Side-chain swaps in a nanobody against the DMP19 C-terminal domain

The target is a Micrococcales protein containing the C-terminal domain of the DNA mimic DMP19. Its site is a largely helical surface, rich in acidic residues, together with an adjoining loop.

Target sequence: MSHANAIWNRALEYGVDLTRPGDRHLRTAVTFDGSAENGGLLSAVESHLEDEEFPLAHVVSGLQYFGLTRTAALVVDARDRLRDANDSVLEELELTLDPRYPVDGEDLSGALEDKLATDPEDFAPLG

Starting nanobody, the binder: DVQLVESGGGLVQPGGSLRLSCAASESLSNIRLMAWYRQGPGEQRELVAVIISSGATKYADSVKGRFTISRDNAKNMVYLLMSNLRPEDTAVYYCNRNLRAPWGQGTQVTVSS

Folding the sequences together gives this model.
């Protein structure tokens, strides 16, 4: 298992306390990414608006930490459009926004590899 | 992961029609959103058409009224019926459920007289 894959898997483990900023950002970003993969971008944004553990502001910060700035901007745009939407337009917003995520050329697993190369101390040693 | 295989591309004259097919390795009943994307020479990949499990669809403005996306969950197939093709529709066409890698090889559509 590659170093990056091991760190990725550690971020997903329940009950593991993560204190380094890279590990915490990774957990938040991977959690959001999983929500978006399962239910689509708009649904993931909506569920994270009120999430106390992984609030949307932390999702945006995590994406920015990993250099996924266009993806972070898309998440913010989805939040803003959701705020102004009523039930009659939700399906149209899903059709518009969900196929744009993740932004082409912005890949979280690749960004993790880059961050490990540039800021390895942001992540706890694997042991 | 889901494997997606595109087919049905070819050389066609302006005004012609083609039907692209996308075969999925997983049941489409478990996949909420499917989309067609295309990438022309020297261009960024762009969204062409989207269909979700409810049957609702959306199209890029450049293809509205000419292209129709559909899905057949029993056959695990997604289709793109392209009519009244124009030279600017020339591209490699890809199906996917989002912009996430990996991408298939795609299927080349060339519209030329």
């Amino acid at each position: 298992m590659s170093h990056a894959n091991a760190i990725w898997n550690r971020a997903l483990e329940y009950g593991v306390d993560l204190t380094r900023p890279g590990d915490r950002h990774l957990r938040t970003a991977v959690t959001f990414d999983g929500s978006a993969e399962n239910g689509g971008l708009l649904s993931a944004v909506e569920s994270h608006l009120e999430d106390e553990e992984f609030p949307l502001a932390h999702v945006v910060s995590g994406l920015q930490y990993f250099g996924l700035t266009r993806t972070a901007a898309l998440v913010v745009d989805a939040r803003d459009r959701l705020r102004d939407a009523n039930d009659s337009v939700l399906e149209e917003l899903e059709l518009t926004l969900d196929p744009r995520y993740p932004v082409d050329g912005e890949d979280l697993s690749g960004a993790l590899e880059d961050k490990l190369a540039t800021d390895p101390e942001d992540f706890a040693p694997l042991g | 992961d889901v494997q997606l295989v595109e087919s049905g591309g070819g050389l066609v004259q302006p005004g012609g029609s083609l039907r692209l097919s996308c075969a999925a390795s997983e049941s489409l009943s478990n996949i909420r959103l499917m989309a067609w994307y295309r990438q022309g020479p020297g261009e960024q990949r762009e969204l062409v058409a989207v269909i979700i499990s409810s049957g609702a669809t959306k199209y890029a403005d450049s293809v509205k009224g000419r292209f129709t996306i559909s899905r057949d969950n029993a056959k695990n197939m997604v289709y793109l019926l392209m009519s009244n093709l124009r030279p600017e529709d020339t591209a490699v066409y890809y199906c996917n459920r989002n912009l996430r890698a990996p991408w298939g090889q795609g299927t080349q559509v060339t519209v030329s007289s």

All structures and binding outcomes here are computed predictions, and none comes from an assay. Residues are numbered sequentially along each chain, not by an antibody scheme. Each variant makes one swap in the reference, the best design so far, and replaces it only by outperforming it. The first reference is the starting nanobody, which has no reliable placement on the target.

The first variant is Arg97Ile in CDR3, where the arginine has no dependable contacts. With this swap, binding is predicted to go down. The placement stays uncertain, so contacts cannot explain the loss.

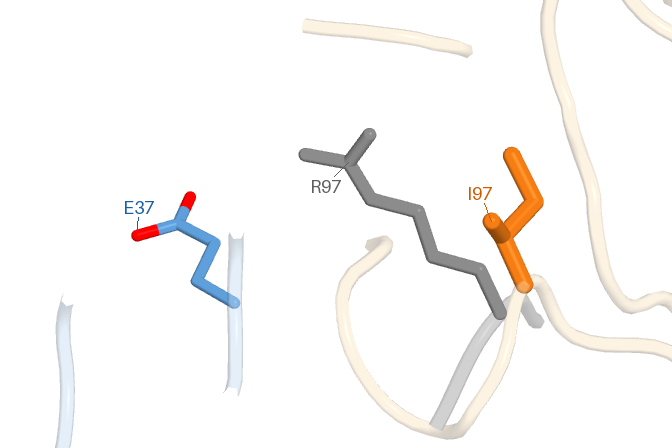
Arg97Ile with target Glu37, showing the old side chain in gray, the new one in orange and the target in blue. Each close-up shows one of several predicted models, with close polar atoms joined by dashes; the text counts only contacts that most of the models share.

Val50Ile enlarges a CDR2 residue with no known partner yet. The change seems to hurt predicted binding. The nanobody still does not settle, and the cause is unclear.

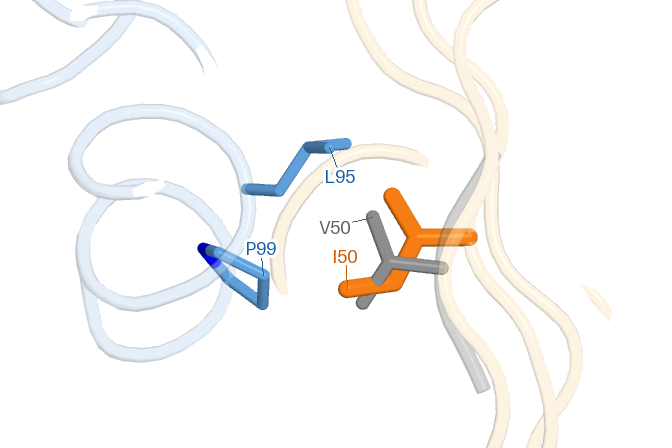
Val50Ile with target Leu95 and Pro99.

Lys58Arg exchanges positive side chains in CDR2, where the lysine's contacts are unresolved. Predicted affinity stands about level with the reference. The arginine forms a salt bridge with target Glu92, packs against Leu95 and Thr96, and hydrogen-bonds to Thr96. These contacts bring no clear advantage, so the lysine stays.

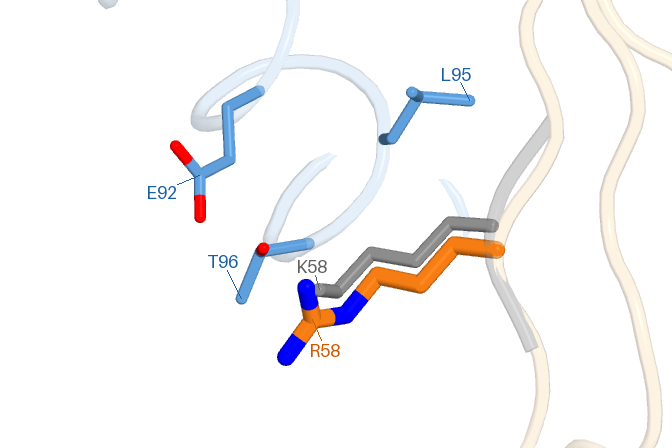
Lys58Arg with target Glu92, Leu95 and Thr96.

Ala56Leu adds bulk in CDR2, at an alanine with no established contacts. If it is applied, binding is expected to fall. No trustworthy pose emerges to show why.

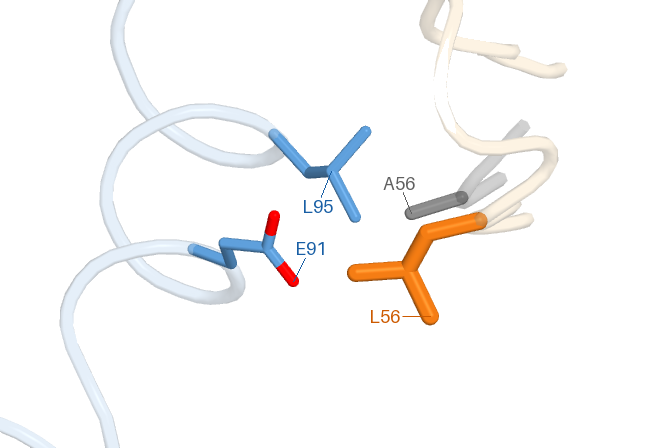
Ala56Leu with target Glu91 and Leu95.

Arg32Lys keeps the charge of a CDR1 residue whose partners are so far undefined. The change seems to do little to predicted binding and is not kept. Neither design is placed reliably, so the tie says little about this position.

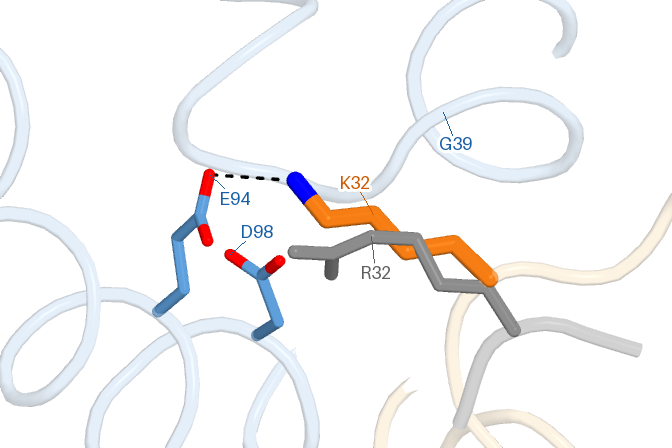
Arg32Lys with target Gly39, Glu94 and Asp98.

Arg32Phe puts an aromatic ring in place of the same arginine. Computed affinity stands below that of the reference. The pose remains doubtful, though giving up a positive charge may be costly against so acidic a target.

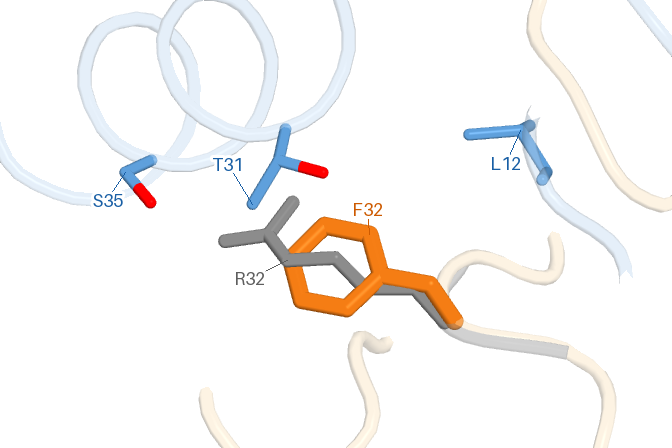
Arg32Phe with target Leu12, Thr31 and Ser35, the old binder laid onto the new pose.

Ser54Thr adds a methyl group to a CDR2 serine with no assignable contacts. With it, binding is predicted to go up, and this variant becomes the reference. The nanobody now has a credible pose, with Thr54 hydrogen-bonded to target Glu91. Serine also has a hydroxyl, so the branch may help by holding that group toward the carboxylate.

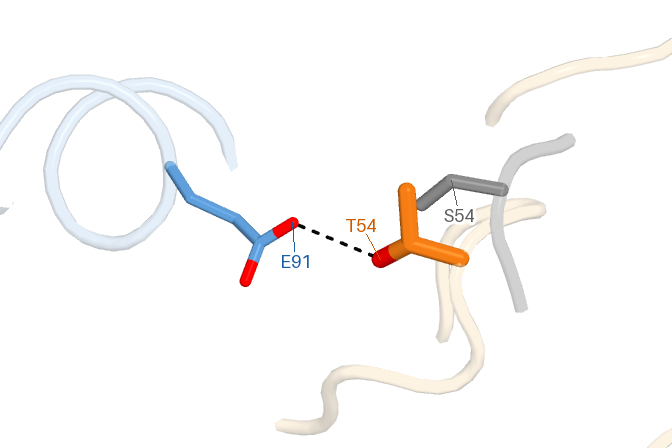
Ser54Thr with target Glu91.

Ile52Leu reshapes a CDR2 side chain that rests against target Glu91 and Leu95. The change seems to help predicted binding and joins Thr54 in the reference. Leucine keeps those partners and also reaches Glu94. Branching farther from the backbone probably fits it better against Leu95 and the carbon stems of the glutamates.

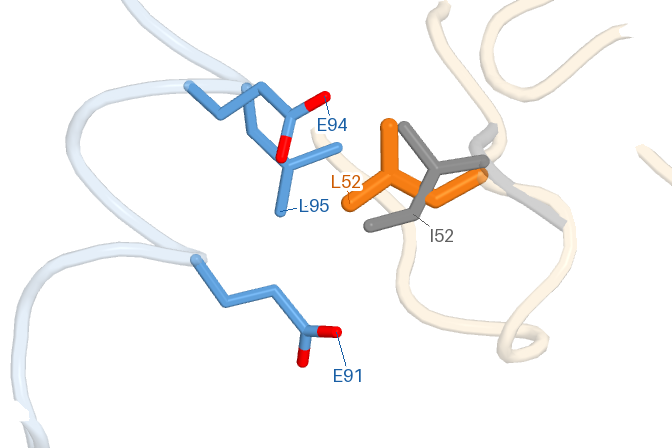
Ile52Leu with target Glu91, Glu94 and Leu95.

Leu52Tyr replaces that leucine, which lies on target Glu91, Glu94 and Leu95. Predicted affinity stands far below the reference. The reliable pose is lost, perhaps because the ring is too large for the space against the helix.

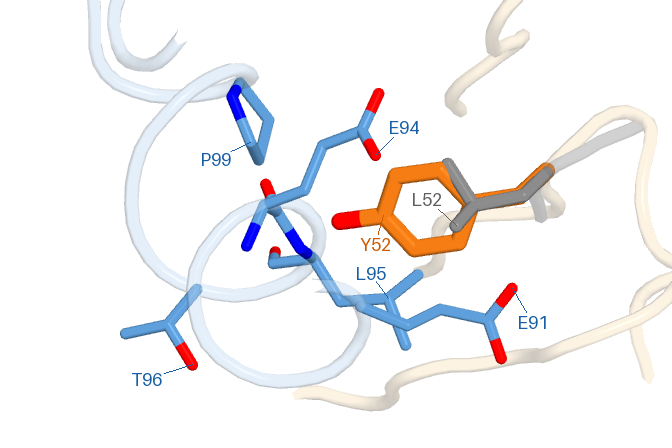
Leu52Tyr laid onto the earlier pose, with target Glu91, Glu94, Leu95, Thr96 and Pro99.

Arg32His alters the CDR1 arginine, which now forms salt bridges with target Glu91 and Glu94 and packs against Glu94. If it is applied, binding is expected to drop sharply. The model cannot place this variant with confidence. Histidine is shorter and mostly neutral, so it probably cannot sustain the salt bridges.

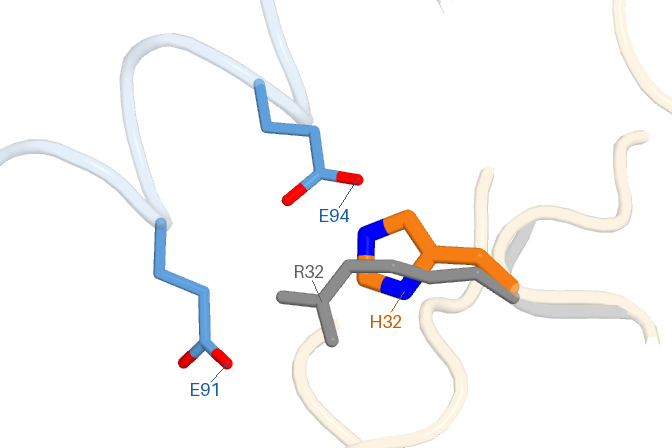
Arg32His laid onto the earlier pose, with target Glu91 and Glu94.

Leu33Ala trims a CDR1 leucine that sits against target Pro99. The change seems to hurt predicted binding badly. No dependable pose remains, suggesting that a methyl group is too small to cover the proline ring.

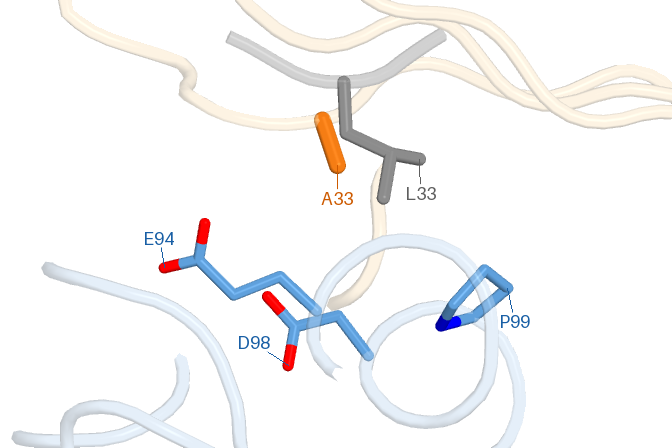
Leu33Ala with target Glu94, Asp98 and Pro99.

Leu52Gly removes the side chain lying on target Glu91, Glu94 and Leu95. Modelled affinity stands below that of the reference. Glycine only grazes Leu95, and the interface shifts. Binder Arg32 gains a hydrogen bond to the backbone of target Gly39 and a salt bridge with Asp98, while binder Leu33 also meets Asp98. Binder Leu99 loses its backbone hydrogen bond with target Tyr101. The gains apparently do not cover the losses.

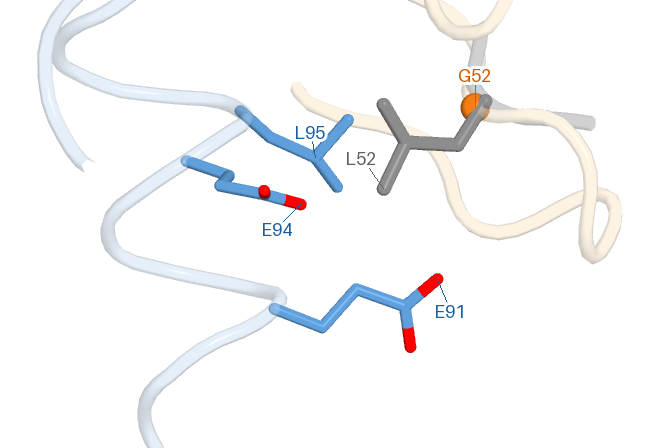
Leu52Gly with target Glu91, Glu94 and Leu95.

Arg32Leu puts a hydrophobic side chain where arginine pairs with target Glu91 and Glu94. With this swap, binding is predicted to fall steeply. The placement becomes unreliable, likely because leucine offers packing but no partner for the acidic groups.

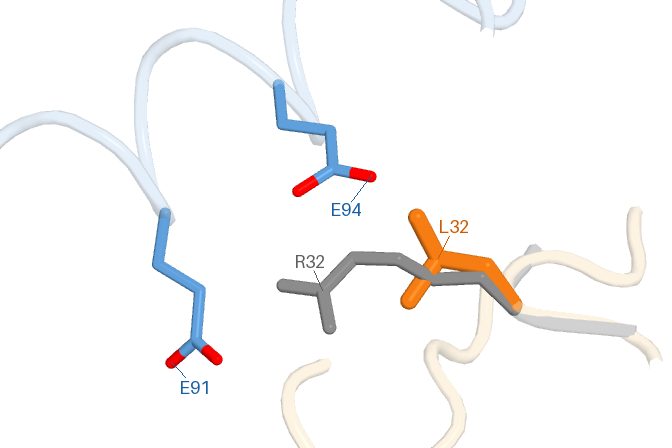
Arg32Leu laid onto the earlier pose, with target Glu91 and Glu94.

Leu52Pro returns to the leucine on target Glu91, Glu94 and Leu95. The change seems to do great harm to predicted binding. The nanobody has no settled pose. Proline has less reach and lacks a backbone NH, so it may both lose packing and distort CDR2.

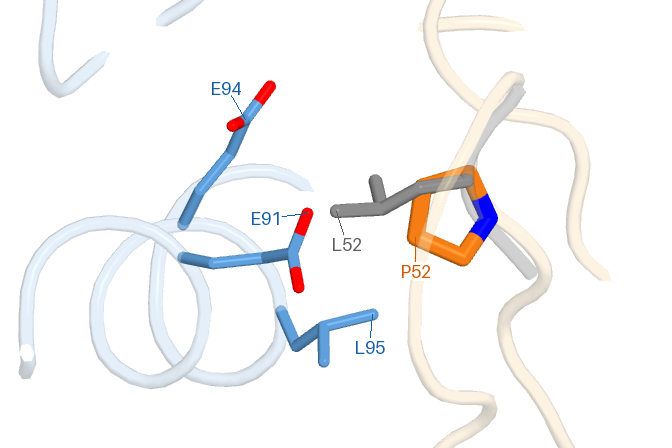
Leu52Pro laid onto the earlier pose, with target Glu91, Glu94 and Leu95.

Leu52Asp brings a carboxylate to the same contact with target Glu91, Glu94 and Leu95. Predicted affinity stands far under that of the reference. The pose is again uncertain. Aspartate would likely be repelled by the glutamates and make a poor neighbour for Leu95.

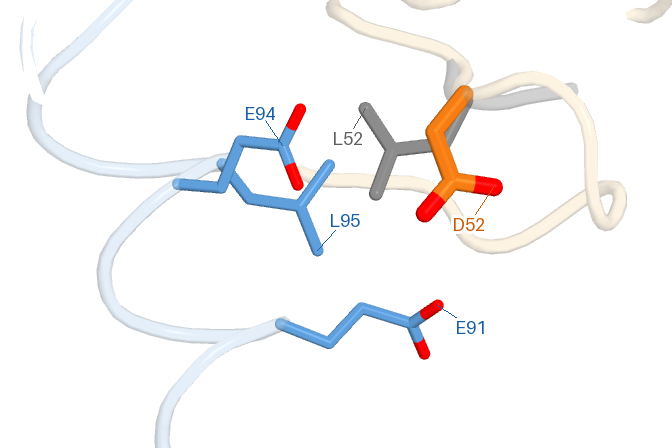
Leu52Asp laid onto the earlier pose, with target Glu91, Glu94 and Leu95.

Leu99Ser changes a CDR3 leucine that packs against target Arg100 and Pro102 and shares a backbone hydrogen bond with Tyr101. If it is applied, binding is predicted to rise greatly, and the variant becomes the reference. The serine makes a backbone-to-backbone hydrogen bond with target Pro99 and also hydrogen-bonds to the backbone of Arg100, Tyr101 and Pro102. In the binder framework, Arg45 gains a salt bridge with target Asp104. A small polar residue probably lets CDR3 sit closer to the loop and satisfy its exposed backbone.

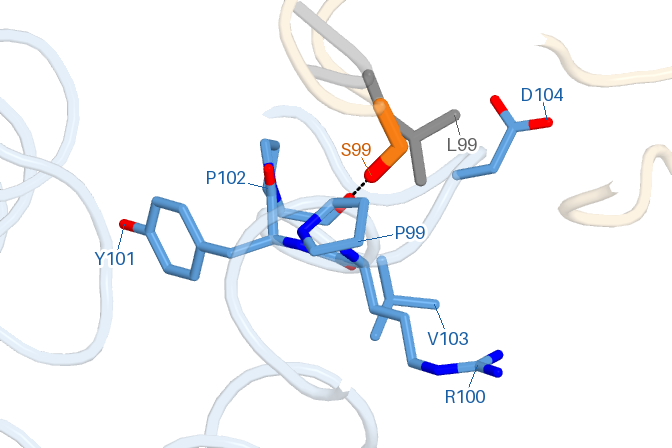
Leu99Ser with target Pro99, Arg100, Tyr101, Pro102, Val103 and Asp104.

Leu33Tyr enlarges the CDR1 leucine resting on target Pro99. The change seems to hurt predicted binding severely. No convincing pose survives. Since alanine also fares badly, the position appears to need a hydrophobic side chain of intermediate size.

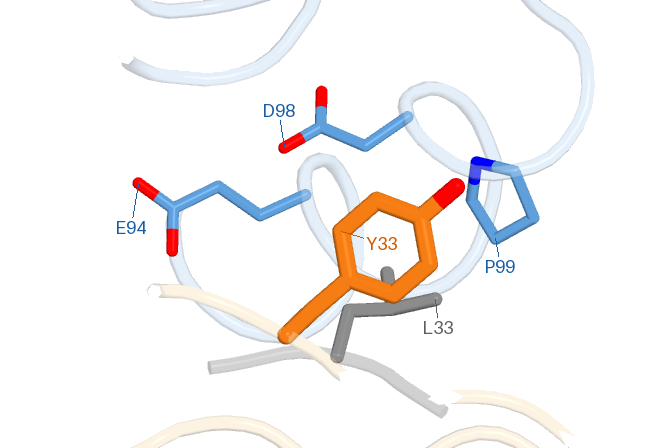
Leu33Tyr with target Glu94, Asp98 and Pro99.

Arg32Lys is now made in the current reference, where the arginine packs against target Glu94 and forms a salt bridge with it. Computed affinity stands far below the reference. Lysine pairs with Glu94 and Asp98 and hydrogen-bonds to the backbone of target Gly39. However, binder Leu52 loses its packing on Glu94, and binder Ser99 its bond to the backbone of target Tyr101. Charge alone appears insufficient, and arginine's flat, broad tip may hold the arrangement together. The earlier tie involved designs with no settled pose to disturb.

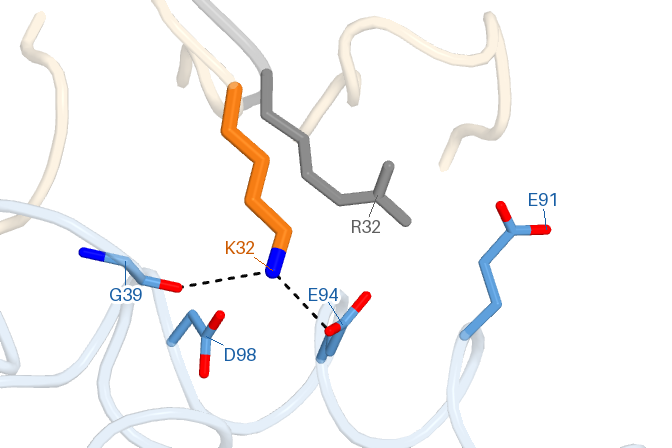
Arg32Lys with target Gly39, Glu91, Glu94 and Asp98.

The best design carries Ile52Leu, Ser54Thr and Leu99Ser. Its predicted binding is far better than that of the start, and its interface is modelled with moderate confidence.

Final nanobody: DVQLVESGGGLVQPGGSLRLSCAASESLSNIRLMAWYRQGPGEQRELVAVILSTGATKYADSVKGRFTISRDNAKNMVYLLMSNLRPEDTAVYYCNRNSRAPWGQGTQVTVSS

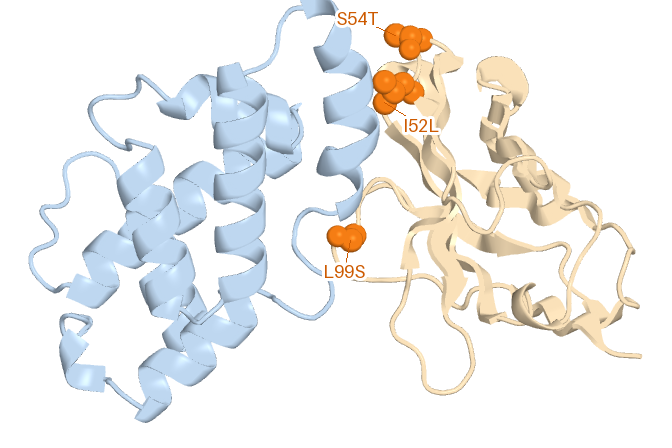
The whole final complex, with the target in pale blue, the binder in pale orange and the side chains that differ from the start as orange spheres.

Along the target's helical face, the predictions favor close hydrophobic packing ringed by partners for the acidic residues. Binder position 52 does best with leucine against Glu91, Glu94 and Leu95, and position 33 with leucine against Pro99. Binder Val50 and Leu47 also cover Pro99, with Val50 reaching Leu95, and Ala56 rests on Glu91. Around them, binder Arg32 pairs with Glu94, Thr54 hydrogen-bonds to Glu91, and Lys58 pairs with Glu92 while packing on Leu95 and Thr96. Arginine at 58 did about as well in the starting design.

At the target's loop, the predictions favor a small polar residue, serine, at binder position 99 to bond with the backbone. Binder Tyr37 hydrogen-bonds to the backbone of target Pro99, and binder Arg45 pairs with Asp104. Binder Arg100 pairs with target Asp33 and packs on Glu37 and Pro102. These residues and Leu47 were never swapped, so their roles rest on the modelled contacts alone.

The predictions argue against replacing binder Arg32, even with lysine, against alanine or tyrosine at 33, and against tyrosine, glycine, proline or aspartate at 52. They also disfavor extra bulk at 50 and 56 and isoleucine at 97, though those results come from designs with no reliable pose.